User: The target is a flavodoxin-like domain-containing protein from a Bacillota bacterium: MRALILYSSTGKLDELVKGLESGLRSVGYDVQLMEAAAALSTPAVSAGRYDLICVGSPAEGLFGGSIAADVNAAIKHFSRLQGRPCAAFVKARLIGSSRSLRTLMEAMESQGAWVQDFAAVGTPADAYRLGRRLQSVQQL

The starting design is a 67-residue minibinder: NNMTEEEAFEWVLANFSDEELYEYVKIAAKDLKENYGEDEPPTDAQIEKYYAAFLKERQKVLDRLAQ

Computed backbone of the complex, before any changes:
């Protein structure tokens, strides 16, 4: 089973992404990490080689409701997202995590992604638990 | 506590004094910058701009609750 973690190059997500990677590996995924900037600089990126794609953004906007522009563009840049099992995560904040998480999910769904799970994650441990929970995407 | 994140924010806007809201704005501004991955603290000018935006948002909430 292969998982991709696609995440914004902004928002200092690295520690959360390491937590998520660890959780996914613990339940049997081979994990690839991809910053949004790397995806955008790659001429042909396809979701078709992954059994699961996790997409992560900071929560942008004073009251939330926005996602980082780089990850938003990267979602549109990927081919073969239609019907692909995905998960959405945002870096938790005081205000607006839920709004930004909805925006992220809507951006993914606009490309046909099948968003199976989602979370606002504040710590690497929160992200680890999300990764373990994503075992259920492969069961049944 | 069963309040959603959004419900808690609306409660803050409707119930904090001006002084309490200003202190909340300083905390929220720092949180926002950290969430963007910015290490610099918010400037006084940014805090004042955000406070004005929070007061406008308060008024929207208060107007809605008055209906």
């Amino acid at each position: 089973m292969r998982a991709l973690i696609l995440y914004s190059s902004t928002g200092k997500l690295d520690e959360l992404v390491k937590g998520l990677e660890s959780g996914l590996r613990s339940v049997g995924y081979d994990v690839q990490l991809m910053e949004a900037a790397a995806a955008l600089s790659t001429p042909a990126v396809s979701a078709g080689r992954y059994d699961l794609i996790c997409v992560g953004s900071p929560a942008e906007g004073l009251f939330g409701g926005s996602i980082a522009a780089d990850v938003n563009a990267a979602i549109k840049h990927f081919s073969r997202l239609q019907g692909r099992p995905c998960a959405a995560f945002v870096k938790a904040r005081l205000i607006g995590s839920s709004r930004s998480l909805r925006t992220l999910m809507e951006a993914m769904e606009s490309q046909g992604a099948w968003v199976q799970d989602f979370a606002a994650v504040g710590t690497p441990a929160d992200a680890y638990r999300l990764g373990r929970r994503l075992q259920s995407v492969q069961q049944l | 506590n069963n309040m959603t994140e959004e419900e808690a924010f609306e409660w803050v806007l409707a119930n904090f004094s001006d002084e309490e809201l200003y202190e909340y704005v300083k905390i929220a501004a720092k949180d926002l910058k950290e969430n963007y991955g910015e290490d610099e603290p918010p400037t006084d000018a940014q805090i004042e701009k955000y406070y004005a935006a929070f007061l406008k948002e308060r008024q929207k909430v208060l107007d809605r609750l008055a209906q």

Where do they meet?

Advisor: Every structure and binding verdict here comes from computation, not experiment. The binder's three helices rest mainly on target loops. In helix 1, Glu5 hydrogen-bonds to the target's Gly96, Ser97 and Ser98, and Glu6 forms salt bridges with its Arg99 and Arg102. Binder Phe9, with Phe54 from helix 3, packs against target Phe63 and Ile95. Helix 2 lies along target Arg93 and Leu94.

User: Where does F9I+A53W stand against the starting sequence?

Advisor: Behind it in predicted binding. Binder Phe9 covers target Phe63 and Ile95, while Ala53 in helix 3 grazes target Leu62 and Phe63. The mutant has no reliable pose, but isoleucine may cover less of this hydrophobic patch, and tryptophan may crowd it.

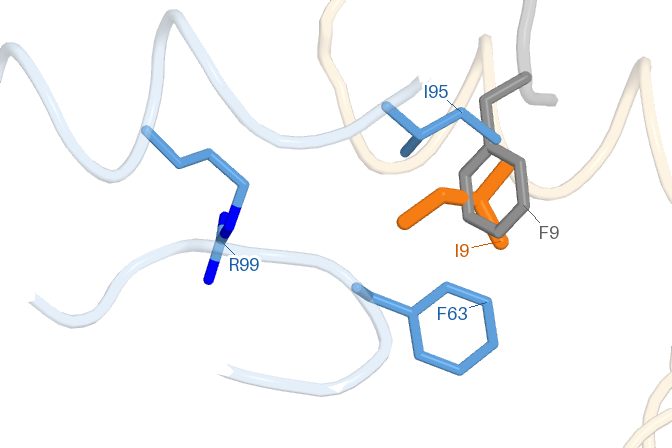
F9I is shown with the old side chain gray, the new one orange, and target Phe63, Ile95 and Arg99 blue. In every panel, a dashed line is a polar contact in that particular model; the text counts only contacts that most of the models share.

User: E5M+E6F: keep or toss?

Advisor: Toss; predicted binding worsens. The two glutamates supply hydrogen bonds around target Ser98 and salt bridges to the target's arginines. The mutant cannot be placed with confidence, plausibly because hydrophobic side chains can do neither job.

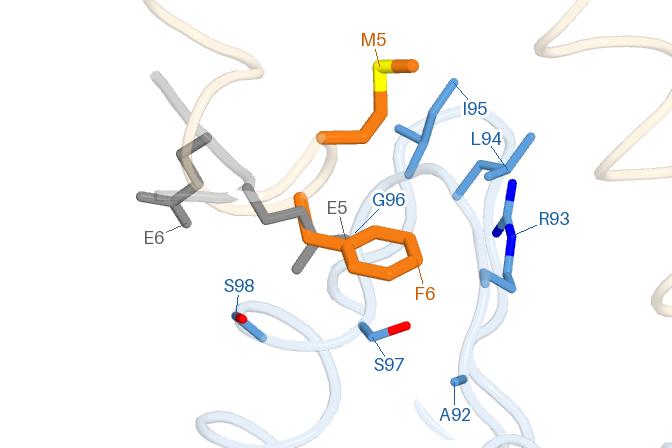
E5M+E6F appears beside the target stretch from Ala92 to Ser98.

User: Should E5I+E57A count as a gain of binding?

Advisor: No, it is predicted to lose heavily. Isoleucine cannot make the side-chain hydrogen bonds of binder Glu5, and alanine trims Glu57 in helix 3, which leans on target Phe63. No dependable pose emerges, and either loss could contribute.

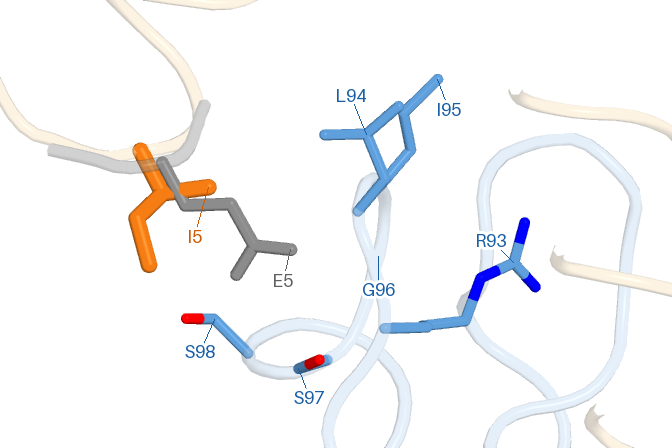
E5I is overlaid on the parent's pose near target Gly96, Ser97 and Ser98.

User: How does Y24M+A28E compare with the parent sequence?

Advisor: Far behind in modelled binding. In helix 2, Tyr24 rests against target Leu94 and Ile95, which Ala28 just reaches. The new contacts are uncertain, but removing a ring and putting a charge beside those hydrophobic residues probably suits them poorly.

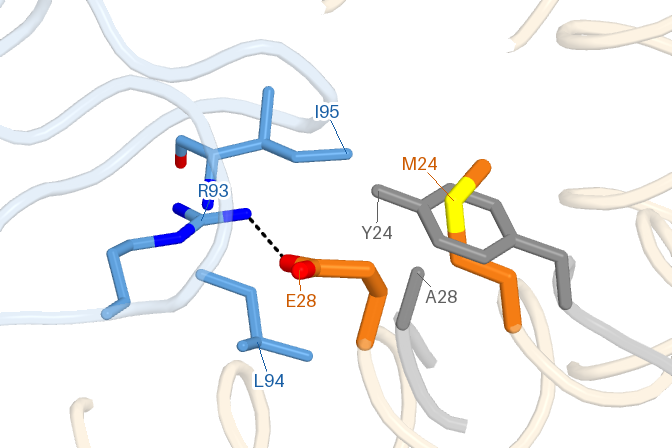
Y24M+A28E is shown with target Arg93, Leu94 and Ile95.

User: Keep or toss E57W?

Advisor: Toss; computed binding weakens. Binder Glu57 lies against target Phe63, so an aromatic partner might seem attractive, yet the mutant finds no convincing pose. Tryptophan may be too bulky, or the negative charge may matter near target Arg99.

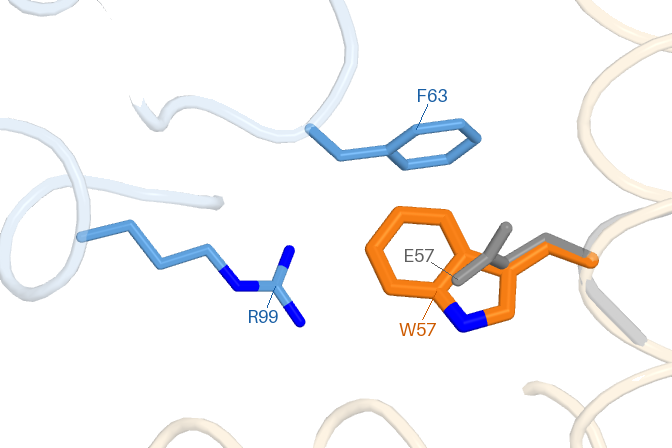
E57W is laid onto the parent's pose beside target Phe63 and Arg99.

User: Is E6D+V12I a gain-of-binding mutant?

Advisor: Yes, it gains predicted binding and becomes the parent sequence. The shorter Asp6 retains the salt bridges to target Arg99 and Arg102, while binder position 12 has no consistent target contact before or after. Elsewhere, binder Tyr24, Leu32 and Tyr36 lose interactions with target Ile95, Leu62 and Gly61, respectively, so the contacts do not explain the gain.

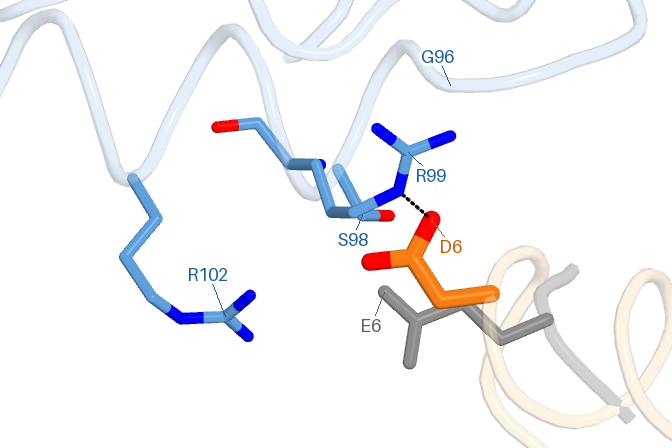
E6D appears with target Gly96, Ser98, Arg99 and Arg102.

User: Where does D6V+D31P stand?

Advisor: Far behind the parent sequence, by prediction, with no trustworthy pose. Valine removes the charge that pairs binder Asp6 with the target's arginines. Binder Asp31 touches target Leu94 and hydrogen-bonds to its backbone; proline lacks that acidic group and may also distort helix 2.

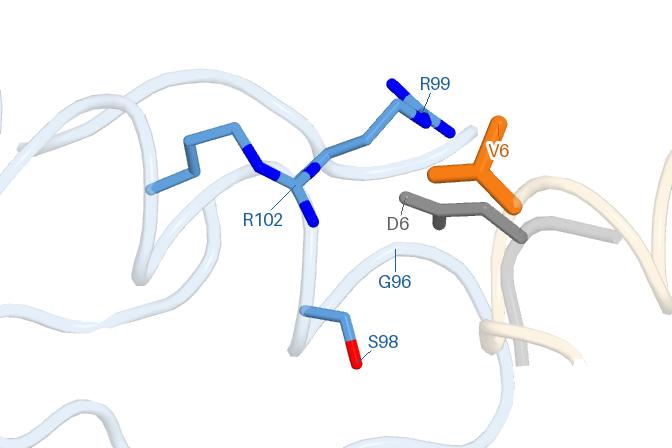
D6V is overlaid on the parent's pose near target Arg99 and Arg102.

User: Y36I: keep or toss, binding-wise?

Advisor: Keep; predicted binding improves, making this the parent sequence. At the end of helix 2, Tyr36 only brushes target Glu60 and Gly61, whereas Ile36 makes a backbone-to-backbone hydrogen bond with target Gly11. Binder Glu34 gains a backbone hydrogen bond to target Lys91, and binder Tyr24 and Leu32 pick up packing against target Ile95 and Arg93, respectively. The smaller side chain may let the helix settle closer.

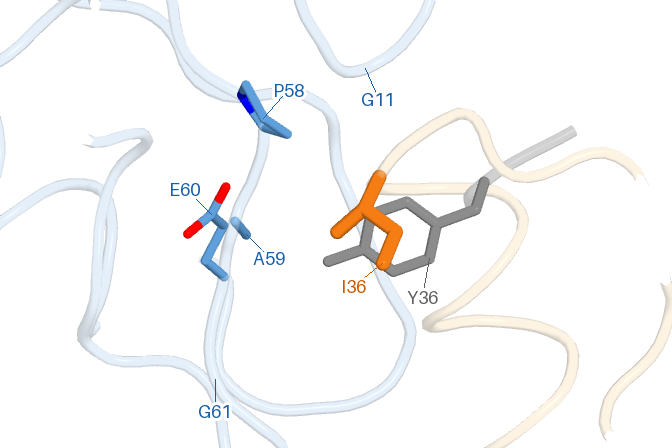
Y36I is shown among target Gly11, Pro58, Ala59, Glu60 and Gly61.

User: Does E5A+E57Q gain binding?

Advisor: No, it loses binding in the model. Binder Ala5 merely grazes target Leu94, and the hydrogen bonds to target Gly96, Ser97 and Ser98 are gone. Binder Gln57 still meets target Phe63, so position 5 is the likelier cause, though it is not isolated.

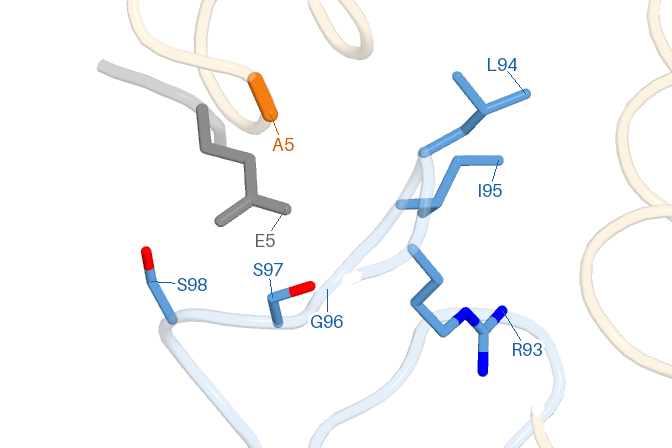
E5A appears beside the target stretch from Arg93 to Ser98.

User: Where does L32K+K49E fall relative to the parent sequence?

Advisor: Ahead in predicted binding, so both mutations carry forward. Lys32 in helix 2 packs against target Leu62 and Arg93 as leucine does, presumably through its hydrocarbon stem. Position 49 in helix 3 has no lasting target contact either way. Binder Asn35 loses packing with target Lys91, but binder Tyr50 now touches target Phe63 and hydrogen-bonds to Arg93 and the Leu62 backbone. The benefit may therefore be indirect, and neither mutation can be credited alone.

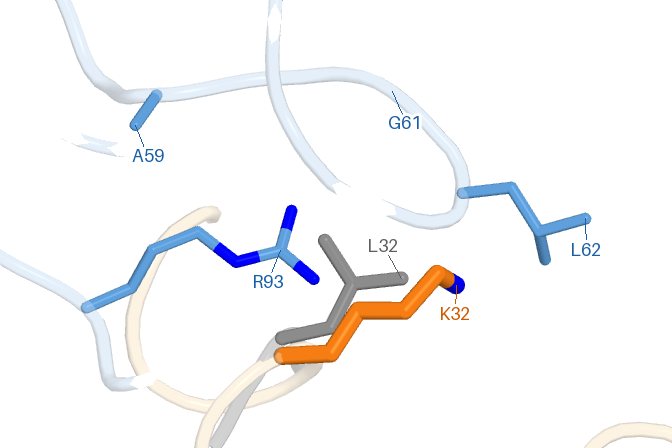
L32K is shown with target Ala59, Gly61, Leu62 and Arg93.

User: Is A53T one to keep or toss?

Advisor: Toss; predicted binding worsens sharply. Binder Ala53 now sits against target Leu62, and threonine leaves no reliable pose. Its branched, polar side chain probably fits poorly in a tight hydrophobic spot, consistent with the earlier mutant carrying tryptophan here.

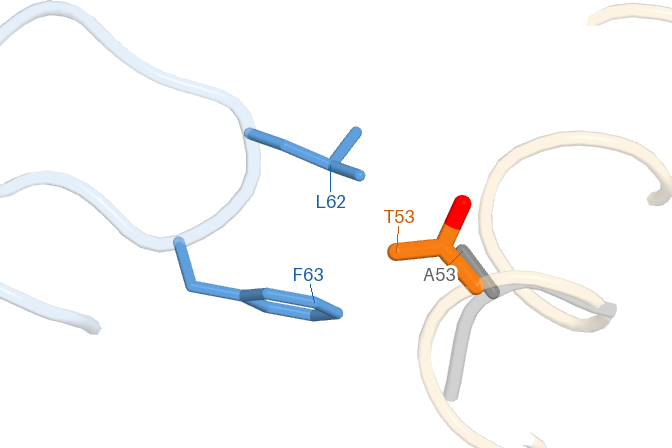
A53T is laid onto the parent's pose beside target Leu62 and Phe63.

User: Should F9A+K32L be considered a gain?

Advisor: No, the computed loss of binding is large. Binder Ala9 still reaches target Phe63 but not Ile95. Binder Leu32 adds contact with target Glu60 and Gly61, yet the hydrogen bonds from binder Glu34 to target Lys91 and from binder Tyr50 to target Leu62 disappear. The added contacts apparently cannot compensate.

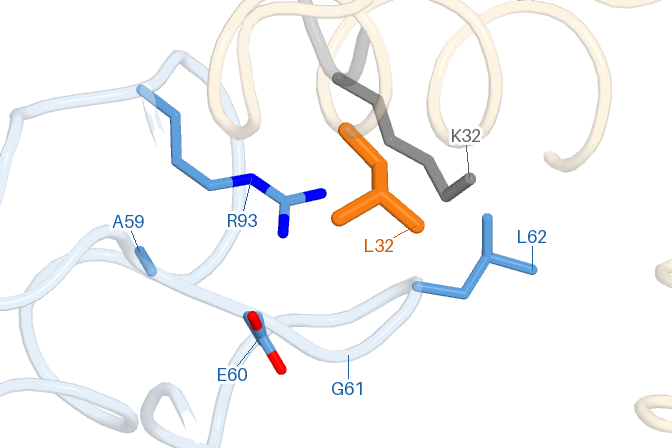
K32L appears among target Ala59, Glu60, Gly61, Leu62 and Arg93.

User: How does D6Y+F9I stand against the parent sequence?

Advisor: Far behind in expected binding. It removes both the acid paired with target Arg99 and the ring spanning target Phe63 and Ile95. Its placement is uncertain, but helix 1 plausibly loses both polar and hydrophobic support.

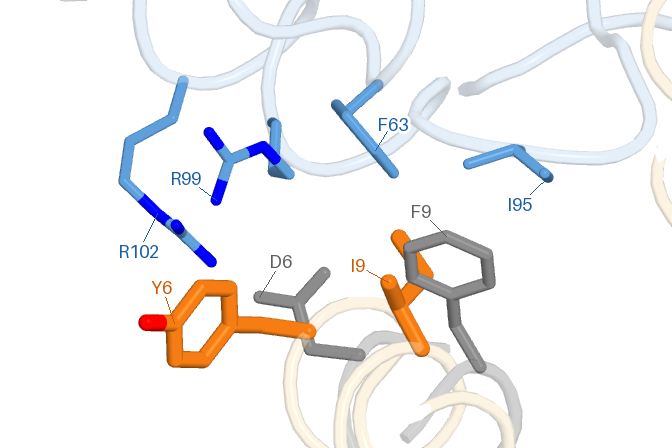
D6Y+F9I is shown with target Phe63, Ile95, Arg99 and Arg102.

User: F9L+K32L: keep or toss?

Advisor: Toss; modelled binding worsens. Binder Leu9 holds target Ile95 but loses Phe63. The setback is smaller than with F9A+K32L, suggesting that hydrophobic bulk partly replaces the ring. Binder Tyr50 again loses its hydrogen bond to target Leu62, which hints that Lys32 supports that bond.

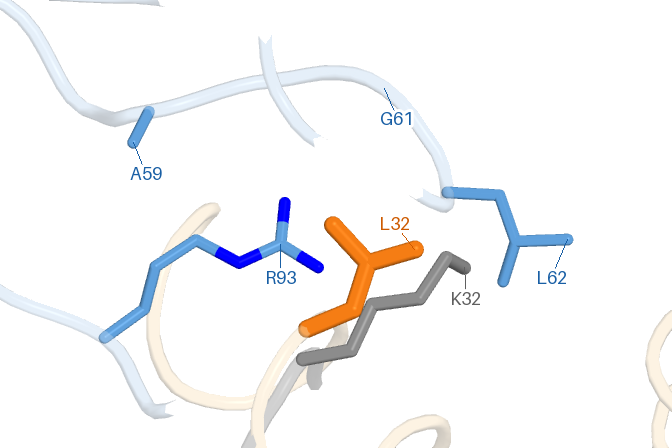
K32L appears beside target Ala59, Gly61, Leu62 and Arg93.

User: Does N35E+G37V count as gaining binding?

Advisor: No, predicted binding drops steeply. Asn35 in helix 2 hydrogen-bonds to the backbone of target Ala59, Lys91 and Ala92, and Gly37 in the following loop makes a backbone hydrogen bond to target Lys12. No clear pose remains. Glutamate lacks the amide's donor group, and valine may resist a turn that glycine allows.

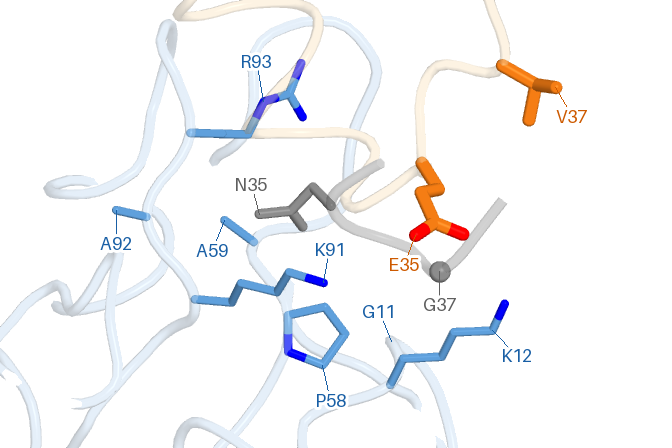
N35E+G37V is overlaid on the parent's pose near target Lys12, Ala59, Lys91 and Ala92.

User: Where does I27Q+E57R stand?

Advisor: Far behind the parent sequence in computed binding, without a dependable pose. Ile27 in helix 2 only skims target Leu94, while binder Glu57 rests on target Phe63. Arginine's positive charge may be unwelcome on this arginine-rich surface, though glutamine could also contribute.

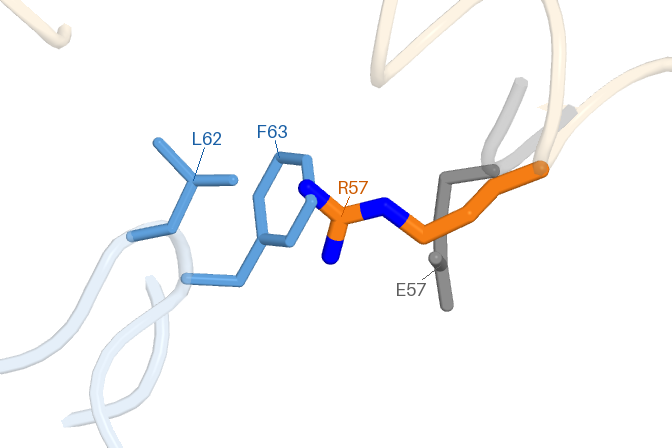
E57R is laid onto the parent's pose beside target Leu62 and Phe63.

User: Keep or toss E5K+F9W?

Advisor: Toss; predicted binding is much worse, and the new contacts are unresolved. Lysine cannot accept hydrogen bonds from the backbone of target Ser97 and Ser98 as glutamate can. Tryptophan may also overfill the space binder Phe9 occupies against target Phe63 and Ile95.

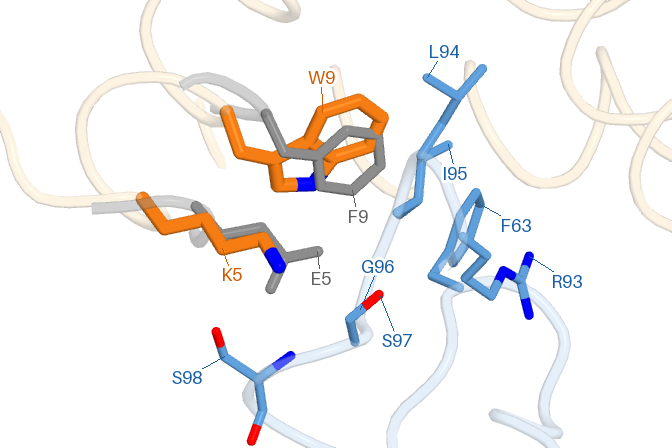
E5K+F9W is overlaid on the parent's pose with target Phe63 and Arg93 through Ser98.

User: Should Y24L+I36F be considered a gain of binding?

Advisor: No, a large loss is predicted. In the parent sequence, Tyr24 only lightly touches target Leu94 and Ile95, as Ile36 does target Gly11 and Glu60, so these contacts explain little. The mutant has no secure pose; restoring a ring at position 36 might undo the closer fit inferred for Y36I.

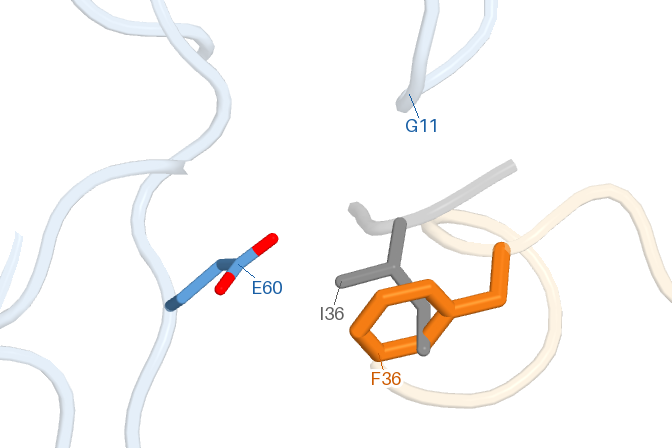
I36F is laid onto the parent's pose near target Gly11 and Glu60.

User: Which design is best overall?

Advisor: The one carrying E6D+V12I+L32K+Y36I+K49E, with a confidently modelled interface and far better predicted binding than the start: NNMTEDEAFEWILANFSDEELYEYVKIAAKDKKENIGEDEPPTDAQIEEYYAAFLKERQKVLDRLAQ

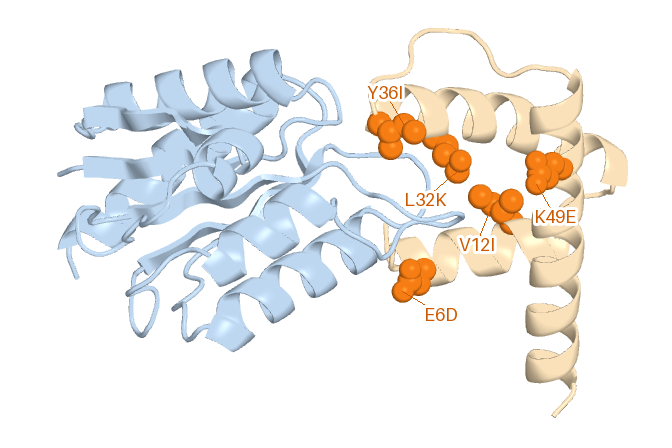
The final complex shows the target in pale blue and the binder in pale orange, with side chains changed from the start as orange spheres.

User: What does this target want from a binder?

Advisor: The predictions favor acids on helix 1: Glu5 to hydrogen-bond with target Ser97 and Ser98, and Asp6 to pair with target Arg99. They favor covering the target's Leu62, Phe63 and Ile95 with the binder's aromatic Phe9, Tyr50 and Phe54, alongside a small Ala53 and a retained Glu57.

Along helix 2, they favor Asp31, Glu34 and Asn35 for hydrogen bonds involving backbone atoms, and Lys32 against target Leu62 and Arg93. Isoleucine is preferred to tyrosine at binder position 36, followed by Gly37 and Asp39 to engage target Lys12. The case for binder positions 34, 39, 50 and 54 rests on contacts alone, and most others change only in pairs.

The predictions argue against removing the acids at binder positions 5 and 6, shrinking Phe9, enlarging Ala53 or putting tryptophan at 57. Less certainly, they also disfavor a charge at 28, proline at 31, and replacing Asn35 and Gly37.